Binder Edits on a WGR Domain: Problems and Worked Solutions

Target, a WGR domain-containing protein from a Neisseriales bacterium: MIYMVNHQKQRFYWLSIQEDIFGQWCVVKVYGGLNNSHYREIWEACESRILASQRMFDIENVRRKRGYIYANTKTPEDYVLTPEIIN

Starting binder, an antibody Fv with a heavy chain (HC) and a light chain (LC): VH: QVQLQQPGAELVKPGASVKLSCKASGYTFTKAVIHWVKQRPGRGLEWIGRIVPASGKTKYNEKFKSKATLTVDKPSSTAYMQLSSLTSEDSAVYYCARGTRDSGNAMDYWGQGTTLTVSS VL: QAVVTQESALTTSPGETVTLTCRSSTGAVILSYFPNWVQEKPDHLFTGLIGGISYRIPGVPARFSGSLIGDKAALTITGAQTEDEAIYFCALYKNGRYVFGGGTKLTVL

Residues are numbered sequentially along each chain shown. HC and LC always mark the binder; residues without a chain label belong to the target. Nothing here is measured: the structures are predicted, and the binding labels derive from the interfaces in those predictions.

The site is a strand-rich face of the target. Trp14, Val28, Val30 and Trp43 offer greasy surface, Glu19, Asp20 and Glu41 bring negative charge, and Ile21 and Phe22 sit in a loop at one side. In the starting model, HC Arg101 forms a salt bridge with Asp20, LC Phe34 lies against Val28, Val30 and Trp43, and LC Tyr93 hydrogen-bonds to the backbone of Glu19, Asp20 and Ile21. Each design below edits the parent, meaning the best design so far; an edit is kept only if the prediction improves.

Problem: The edit is HC Gly104 to Arg, in CDR-H3. Gly104 has no steady contact with the target. Compared with the parent, does this version have improved predicted binding?

Solution: Yes, predicted binding improves, and the edit joins the parent. Arg104 hydrogen-bonds to the backbone of Glu41 and lies against that residue. The pose shifts, and LC Ser32 loses its backbone hydrogen bond to Gln18. A likely reason for the gain is that a long, positive side chain suits an acidic neighbor where glycine offers nothing.

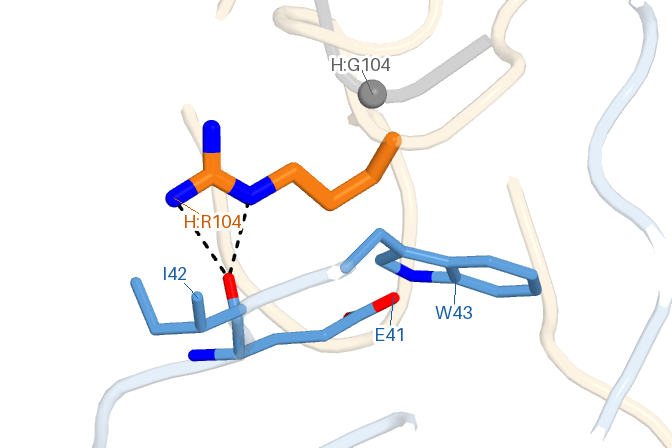
HC Gly104 to Arg, with the old side chain in gray, the new one in orange and target residues Glu41, Ile42 and Trp43 in blue. Dashes in these pictures mark polar contacts in a single prediction; a bond that most other predictions lack is treated as absent in the text.

Problem: The edit is LC Lys94 to Arg, in CDR-L3. Lys94 makes only a light contact with Gln18. How is this variant expected to bind, compared with the parent?

Solution: It is predicted to bind about as the parent does, so the parent stays as it is. Arg94 keeps the same slight touch on Gln18. Both side chains are positive, which probably explains why little changes.

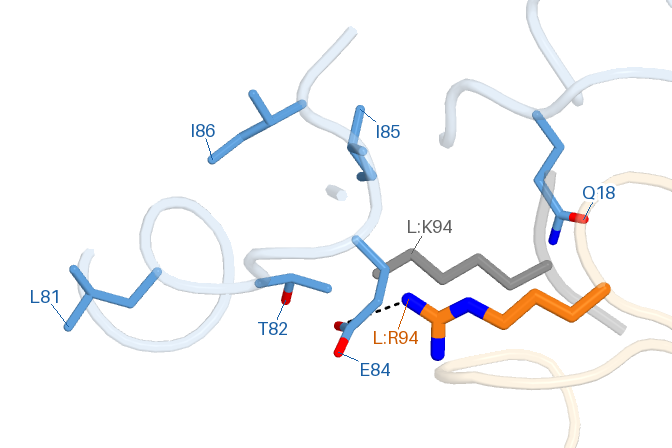
LC Lys94 to Arg, shown with target residues Gln18, Leu81, Thr82, Glu84, Ile85 and Ile86.

Problem: The edit is LC Phe34 to Ile, in CDR-L1. Phe34 packs against Gln18, Val28, Val30, Glu41 and Trp43. A colleague thinks this variant binds more poorly than the parent. Does the prediction agree?

Solution: No, predicted binding is comparable, and the parent is unchanged. Ile34 rests on Trp14 and Trp43 instead. Elsewhere, HC Arg101 loses a hydrogen bond to Gln24 and HC Arg104 loses its packing on Glu41. Isoleucine is smaller but still hydrophobic, which may be enough beside the two tryptophans.

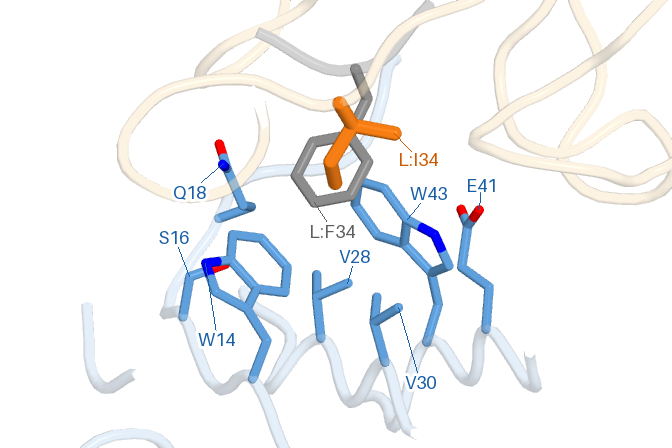
LC Phe34 to Ile, shown with target residues Trp14, Ser16, Gln18, Val28, Val30, Glu41 and Trp43.

Problem: The edit is LC Ser32 to Pro, also in CDR-L1. In the parent, Ser32 has just a marginal contact with Gln18. Does the edit raise, lower or preserve predicted binding?

Solution: It raises it, and Pro32 is carried forward. The backbone of residue 32 again hydrogen-bonds to Gln18, the contact lost when Arg104 came in. Proline is more rigid than serine, so it may help hold the loop in a shape that allows this bond.

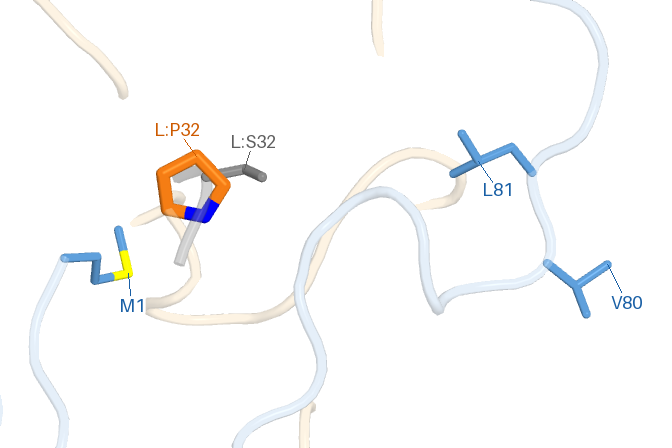
LC Ser32 to Pro, shown with target residues Met1, Val80 and Leu81.

Problem: Two edits come together: HC His35 to Pro, in CDR-H1, and LC Val29 to Pro, in CDR-L1. His35 only grazes Ile21, and Val29 has no steady contact. Is predicted binding gained or reduced?

Solution: Gained, and both edits enter the parent. Neither proline makes a notable new contact, but the pose shifts. HC Arg101 and HC Asn105 now pack on Asp20, and LC Pro32 on Trp14, while HC Arg101 leaves Phe22 and LC Leu31 leaves Met1. The gain seems to come through this resettling, and the pair cannot be credited separately.

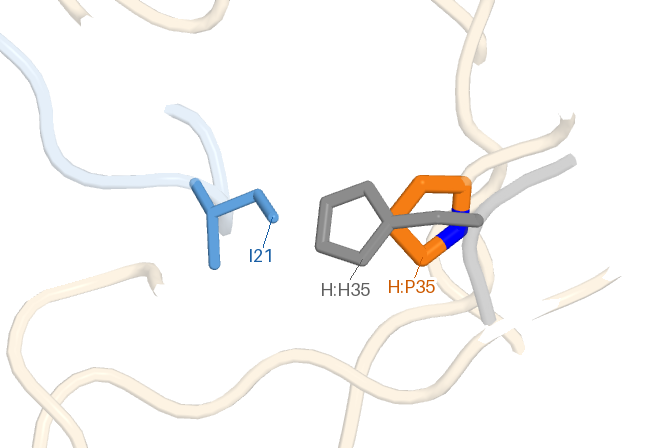
HC His35 to Pro, shown with target residue Ile21.

Problem: The edits are HC Arg101 to Ser, in CDR-H3, and LC Gly51 to Phe, in the framework. Arg101 packs on Asp20 and Trp43 and forms a salt bridge with Asp20; Gly51 lightly touches Glu41. Does predicted binding go down?

Solution: Yes, it goes down by a large margin, and the parent stays. Ser101 packs on Phe22 but has no charge to pair with Asp20, and Phe51 finds no steady contact. HC Arg104 also loses its hold on Glu41. The missing salt bridge is a plausible cause, though the Phe51 edit may share the blame.

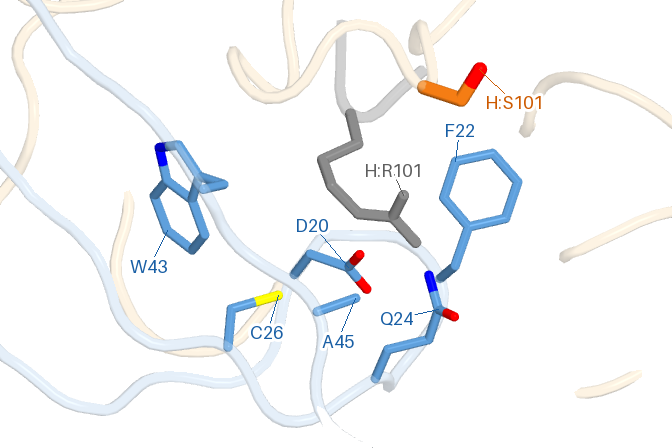
HC Arg101 to Ser, shown with target residues Asp20, Phe22, Gln24, Cys26, Trp43 and Ala45.

Problem: The edits are LC Leu31 to Arg, in CDR-L1, and LC Tyr93 to Asp, in CDR-L3. Leu31 packs on Trp14. Tyr93 hydrogen-bonds to the backbone of Glu19, Asp20 and Ile21 and packs on Asp20, Ile21 and Trp43. Does this version have improved predicted binding over the parent?

Solution: No, predicted binding declines sharply, and the parent stands. Arg31 moves to Met1, while Asp93 keeps only faint contact with Gln18 and Trp43. The aspartate probably hurts by replacing a large aromatic ring with a small negative group near acidic Glu19 and Asp20, but the two edits are not separated.

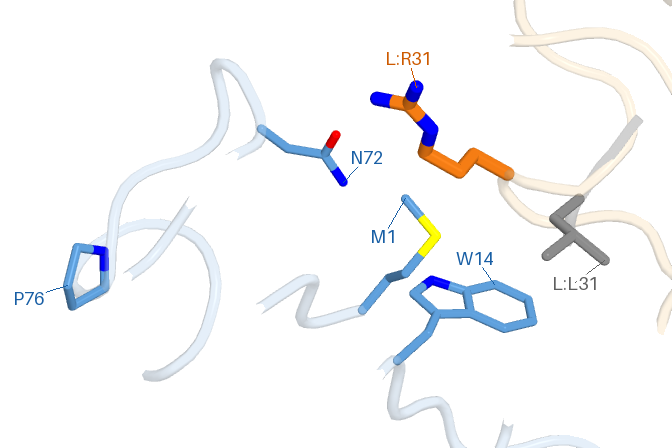
LC Leu31 to Arg, shown with target residues Met1, Trp14, Asn72 and Pro76.

Problem: The edits are HC Arg50 to Tyr, in CDR-H2, and LC Gly96 to Tyr, in CDR-L3. Arg50 hydrogen-bonds to the backbone of Ile21, and Gly96 brushes Glu19 and Asp20. How is this variant expected to bind, compared with the parent?

Solution: It is predicted to bind far more weakly, and the parent is kept. The model cannot place this complex reliably, so there are no new contacts to interpret. Two bulky rings arriving together may crowd the interface, but which one matters more is unknown.

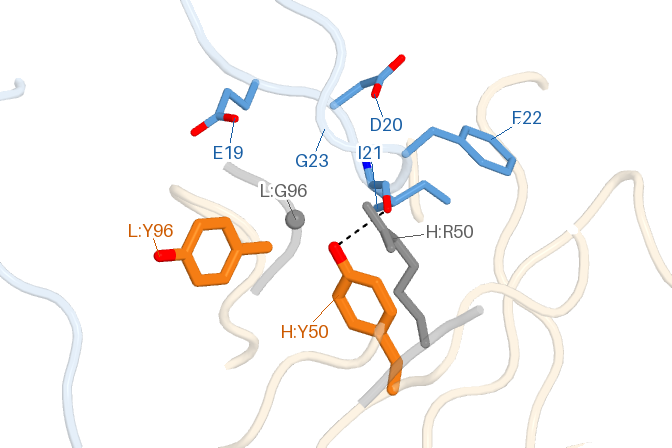
HC Arg50 to Tyr and LC Gly96 to Tyr, shown with target residues Glu19, Asp20, Ile21, Phe22 and Gly23.

Problem: The edit is HC Pro35 to Ala, in CDR-H1. Pro35 scarcely reaches Ile21. Is it true, as a colleague suspects, that this variant binds more poorly than the parent?

Solution: No, the prediction is comparable, and Pro35 remains in the parent. Ala35 has no steady contact, while LC Pro29 gains packing on Pro76. Since residue 35 touches so little of the target, a small side chain there probably serves as well as proline.

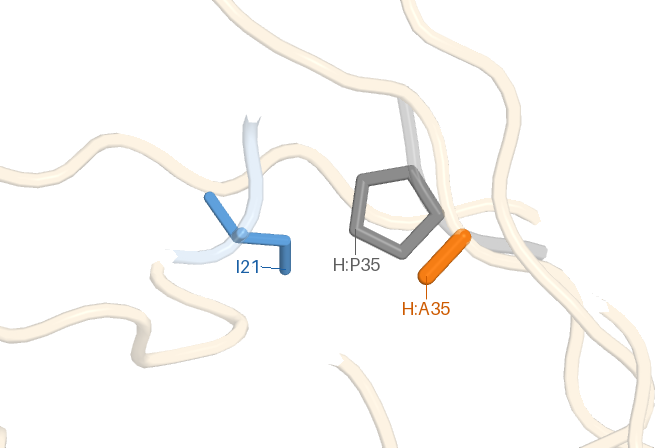
HC Pro35 to Ala, shown with target residue Ile21.

Problem: The edit is HC Arg101 to Lys, in CDR-H3. Arg101 forms a salt bridge with Asp20 and packs on Asp20 and Trp43. Does the edit raise, lower or preserve predicted binding?

Solution: It preserves it, and the parent keeps arginine. The pose shifts, yet Lys101 retains the salt bridge with Asp20, packs on Trp43 and hydrogen-bonds to the backbone of Trp43. The kept positive charge likely accounts for the tolerance.

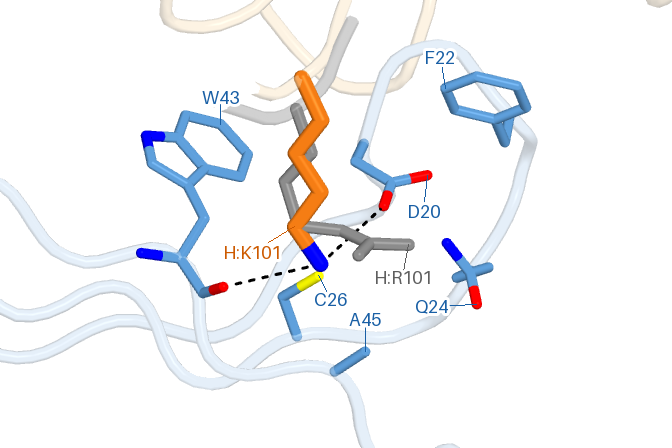
HC Arg101 to Lys, shown with target residues Asp20, Phe22, Gln24, Cys26, Trp43 and Ala45.

Problem: The edit is LC Asn95 to Ser, in CDR-L3. Asn95 makes a backbone hydrogen bond to Gln18, packs on it, and uses its side chain to hydrogen-bond to the backbone of Glu19. Is predicted binding gained or reduced?

Solution: Neither; it is about unchanged, and so is the parent. The pose shifts, and Ser95 keeps only the backbone hydrogen bond to Gln18. That bond does not depend on the side chain's identity, which may be why the shorter residue is tolerated.

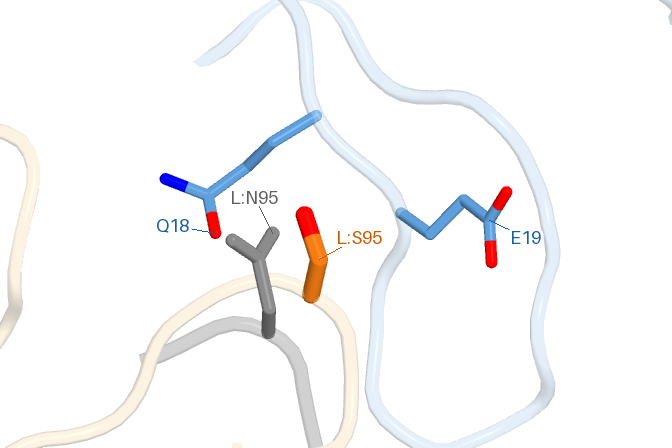
LC Asn95 to Ser, shown with target residues Gln18 and Glu19.

Problem: The edit is LC Leu31 to Ile, in CDR-L1. Leu31 packs on Trp14. Does predicted binding go down after this edit?

Solution: Yes, it goes down, and leucine stays in the parent. Ile31 still packs on Trp14, so the listed contacts do not explain the loss. The two side chains differ in shape, not in size or polarity.

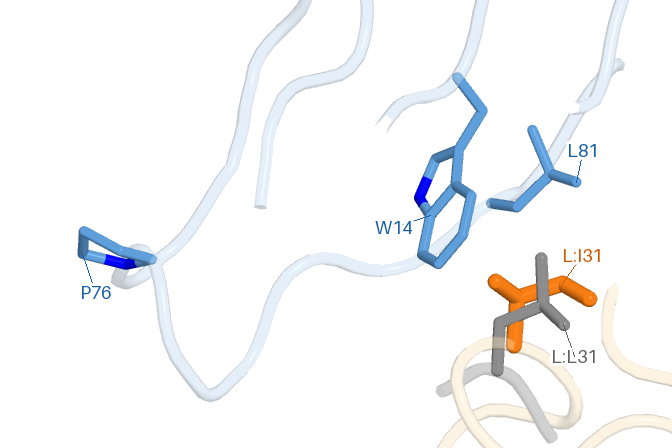
LC Leu31 to Ile, shown with target residues Trp14, Pro76 and Leu81.

Problem: The edits are HC Asn105 to Arg, in CDR-H3, and LC Tyr93 to Phe, in CDR-L3. Asn105 packs on Asp20 and Ile21 and hydrogen-bonds to the backbone of Ile21. Tyr93 has the hydrogen bonds and packing described earlier. Does this version have improved predicted binding?

Solution: No, predicted binding falls steeply, and the parent stays. Arg105 gains a salt bridge with Glu41 and packs on Ile21 and Trp43. Phe93 keeps all of Tyr93's packing but none of its hydrogen bonds. HC Arg101 also leaves Asp20 and Trp43 for Phe22, and HC Arg104 loses its hydrogen bond to Glu41. Losing tyrosine's hydroxyl probably contributes, but the edits are not tested apart.

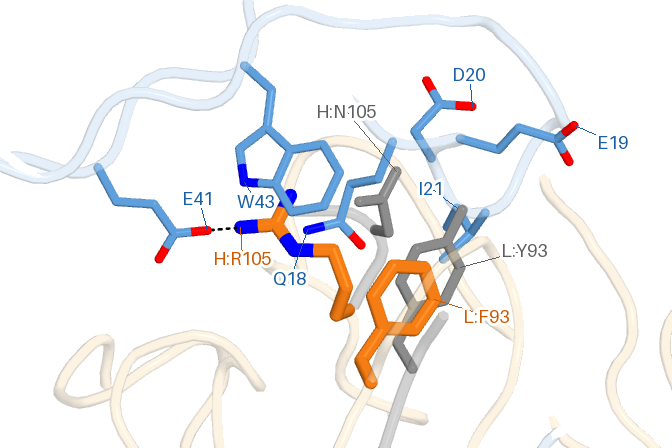
LC Tyr93 to Phe and HC Asn105 to Arg, shown with target residues Gln18, Glu19, Asp20, Ile21, Glu41 and Trp43.

Problem: The edit is LC Ile53 to Val, in CDR-L2. Ile53 packs on Val30 and Tyr39 and makes a backbone hydrogen bond to Glu41. How is this variant expected to bind, compared with the parent?

Solution: It is predicted to bind far more weakly, so isoleucine stays. Val53 keeps Tyr39 and the backbone bond but loses Val30, and LC Pro32 loses its bond to Gln18. Valine's smaller size may leave the greasy patch less well covered, though so large a drop is surprising for so small a change.

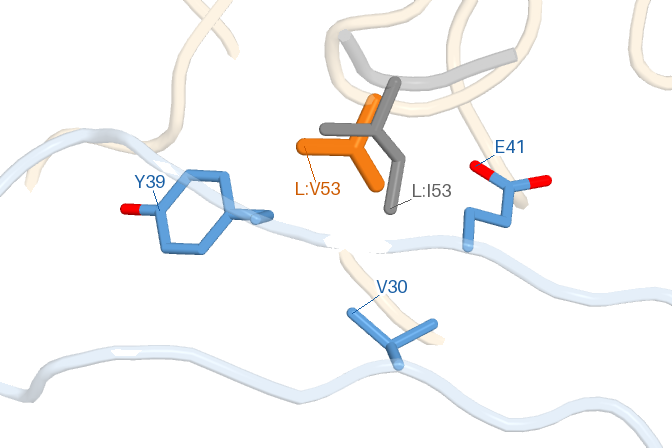
LC Ile53 to Val, shown with target residues Val30, Tyr39 and Glu41.

Problem: The edit is HC Lys59 to Leu, in CDR-H2. Lys59 forms a salt bridge with Glu19. A colleague expects poorer binding than the parent's. Does the prediction agree?

Solution: No, predicted binding is comparable, and the parent keeps lysine. Leu59 has no steady contact, so the salt bridge is simply gone. This charge pair apparently contributes little to the prediction.

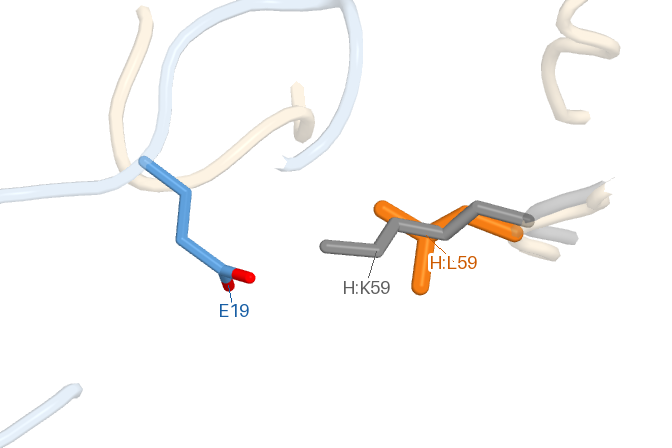
HC Lys59 to Leu, shown with target residue Glu19.

Problem: The edit is HC Ala32 to Val, in CDR-H1. Ala32 lightly touches Phe22. Does the edit raise, lower or preserve predicted binding?

Solution: It preserves it, and the parent is unchanged. Val32 has the same slight contact with Phe22. Both residues are small and nonpolar, so a similar result is unsurprising.

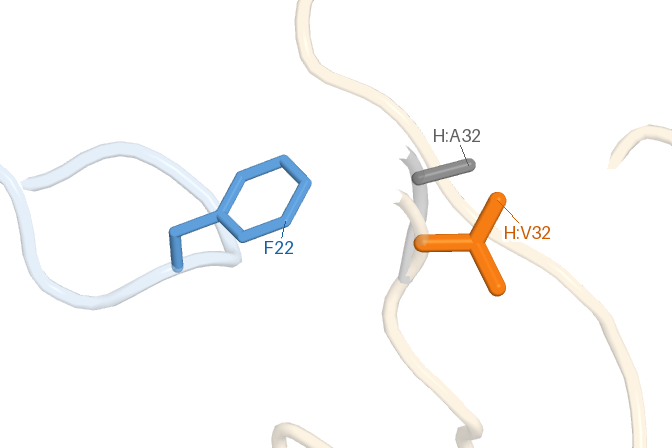
HC Ala32 to Val, shown with target residue Phe22.

Problem: The edits are LC Phe34 to Ser, in CDR-L1, and LC Tyr98 to Phe, in CDR-L3. Phe34 packs on Trp14, Val28, Val30, Glu41 and Trp43; Tyr98 packs on Ile21. Is predicted binding gained or reduced?

Solution: Reduced, and the parent stays. Ser34 hydrogen-bonds to Glu41 but gives up the packing, while Phe98 still packs on Ile21. A small polar residue probably suits this greasy patch poorly, although the Tyr98 edit cannot be ruled out as a contributor.

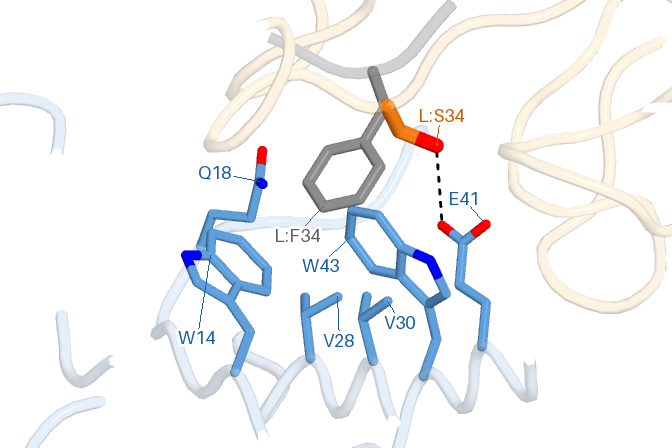
LC Phe34 to Ser, shown with target residues Trp14, Gln18, Val28, Val30, Glu41 and Trp43.

The best design overall is therefore the parent carrying HC Gly104 to Arg, HC His35 to Pro, LC Ser32 to Pro and LC Val29 to Pro, and it is predicted to bind far better than the start.

Final binder, HC and LC: VH: QVQLQQPGAELVKPGASVKLSCKASGYTFTKAVIPWVKQRPGRGLEWIGRIVPASGKTKYNEKFKSKATLTVDKPSSTAYMQLSSLTSEDSAVYYCARGTRDSRNAMDYWGQGTTLTVSS VL: QAVVTQESALTTSPGETVTLTCRSSTGAPILPYFPNWVQEKPDHLFTGLIGGISYRIPGVPARFSGSLIGDKAALTITGAQTEDEAIYFCALYKNGRYVFGGGTKLTVL

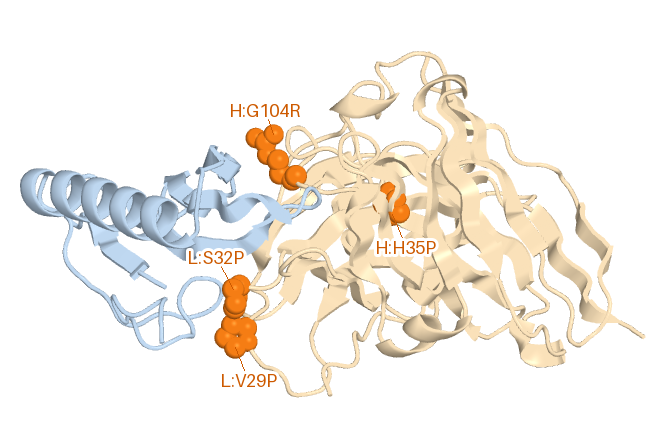
The whole final complex, with the target in pale blue, the binder in pale orange and the side chains that differ from the start as orange spheres.

What does this target want from a binder? The predictions favor positive charge facing its acidic residues: arginine or lysine at HC 101 beside Asp20, and arginine at HC 104 beside Glu41. Not every charge pair counts equally, since HC Lys59 can become leucine at no predicted cost. Against the greasy surface, they favor a hydrophobic residue at LC 34, where phenylalanine and isoleucine do equally well, leucine at LC 31 and isoleucine at LC 53, where even close relatives do worse. Proline at LC 32 is favored on its own evidence; those at HC 35 and LC 29 arrive together, and alanine serves equally well at HC 35.

Tyrosine at LC 93 looks valuable for both its ring and its hydrogen bonds, and HC Arg50 and HC Asn105 look worth keeping, but each of these was changed only alongside another edit, so that advice is tentative. LC 94, LC 95 and HC 32 tolerate the one mild change tried at each. The predictions advise against removing the positive charge at HC 101, trimming LC Ile53, and, less certainly, placing a negative group at LC 93 or a small polar one at LC 34.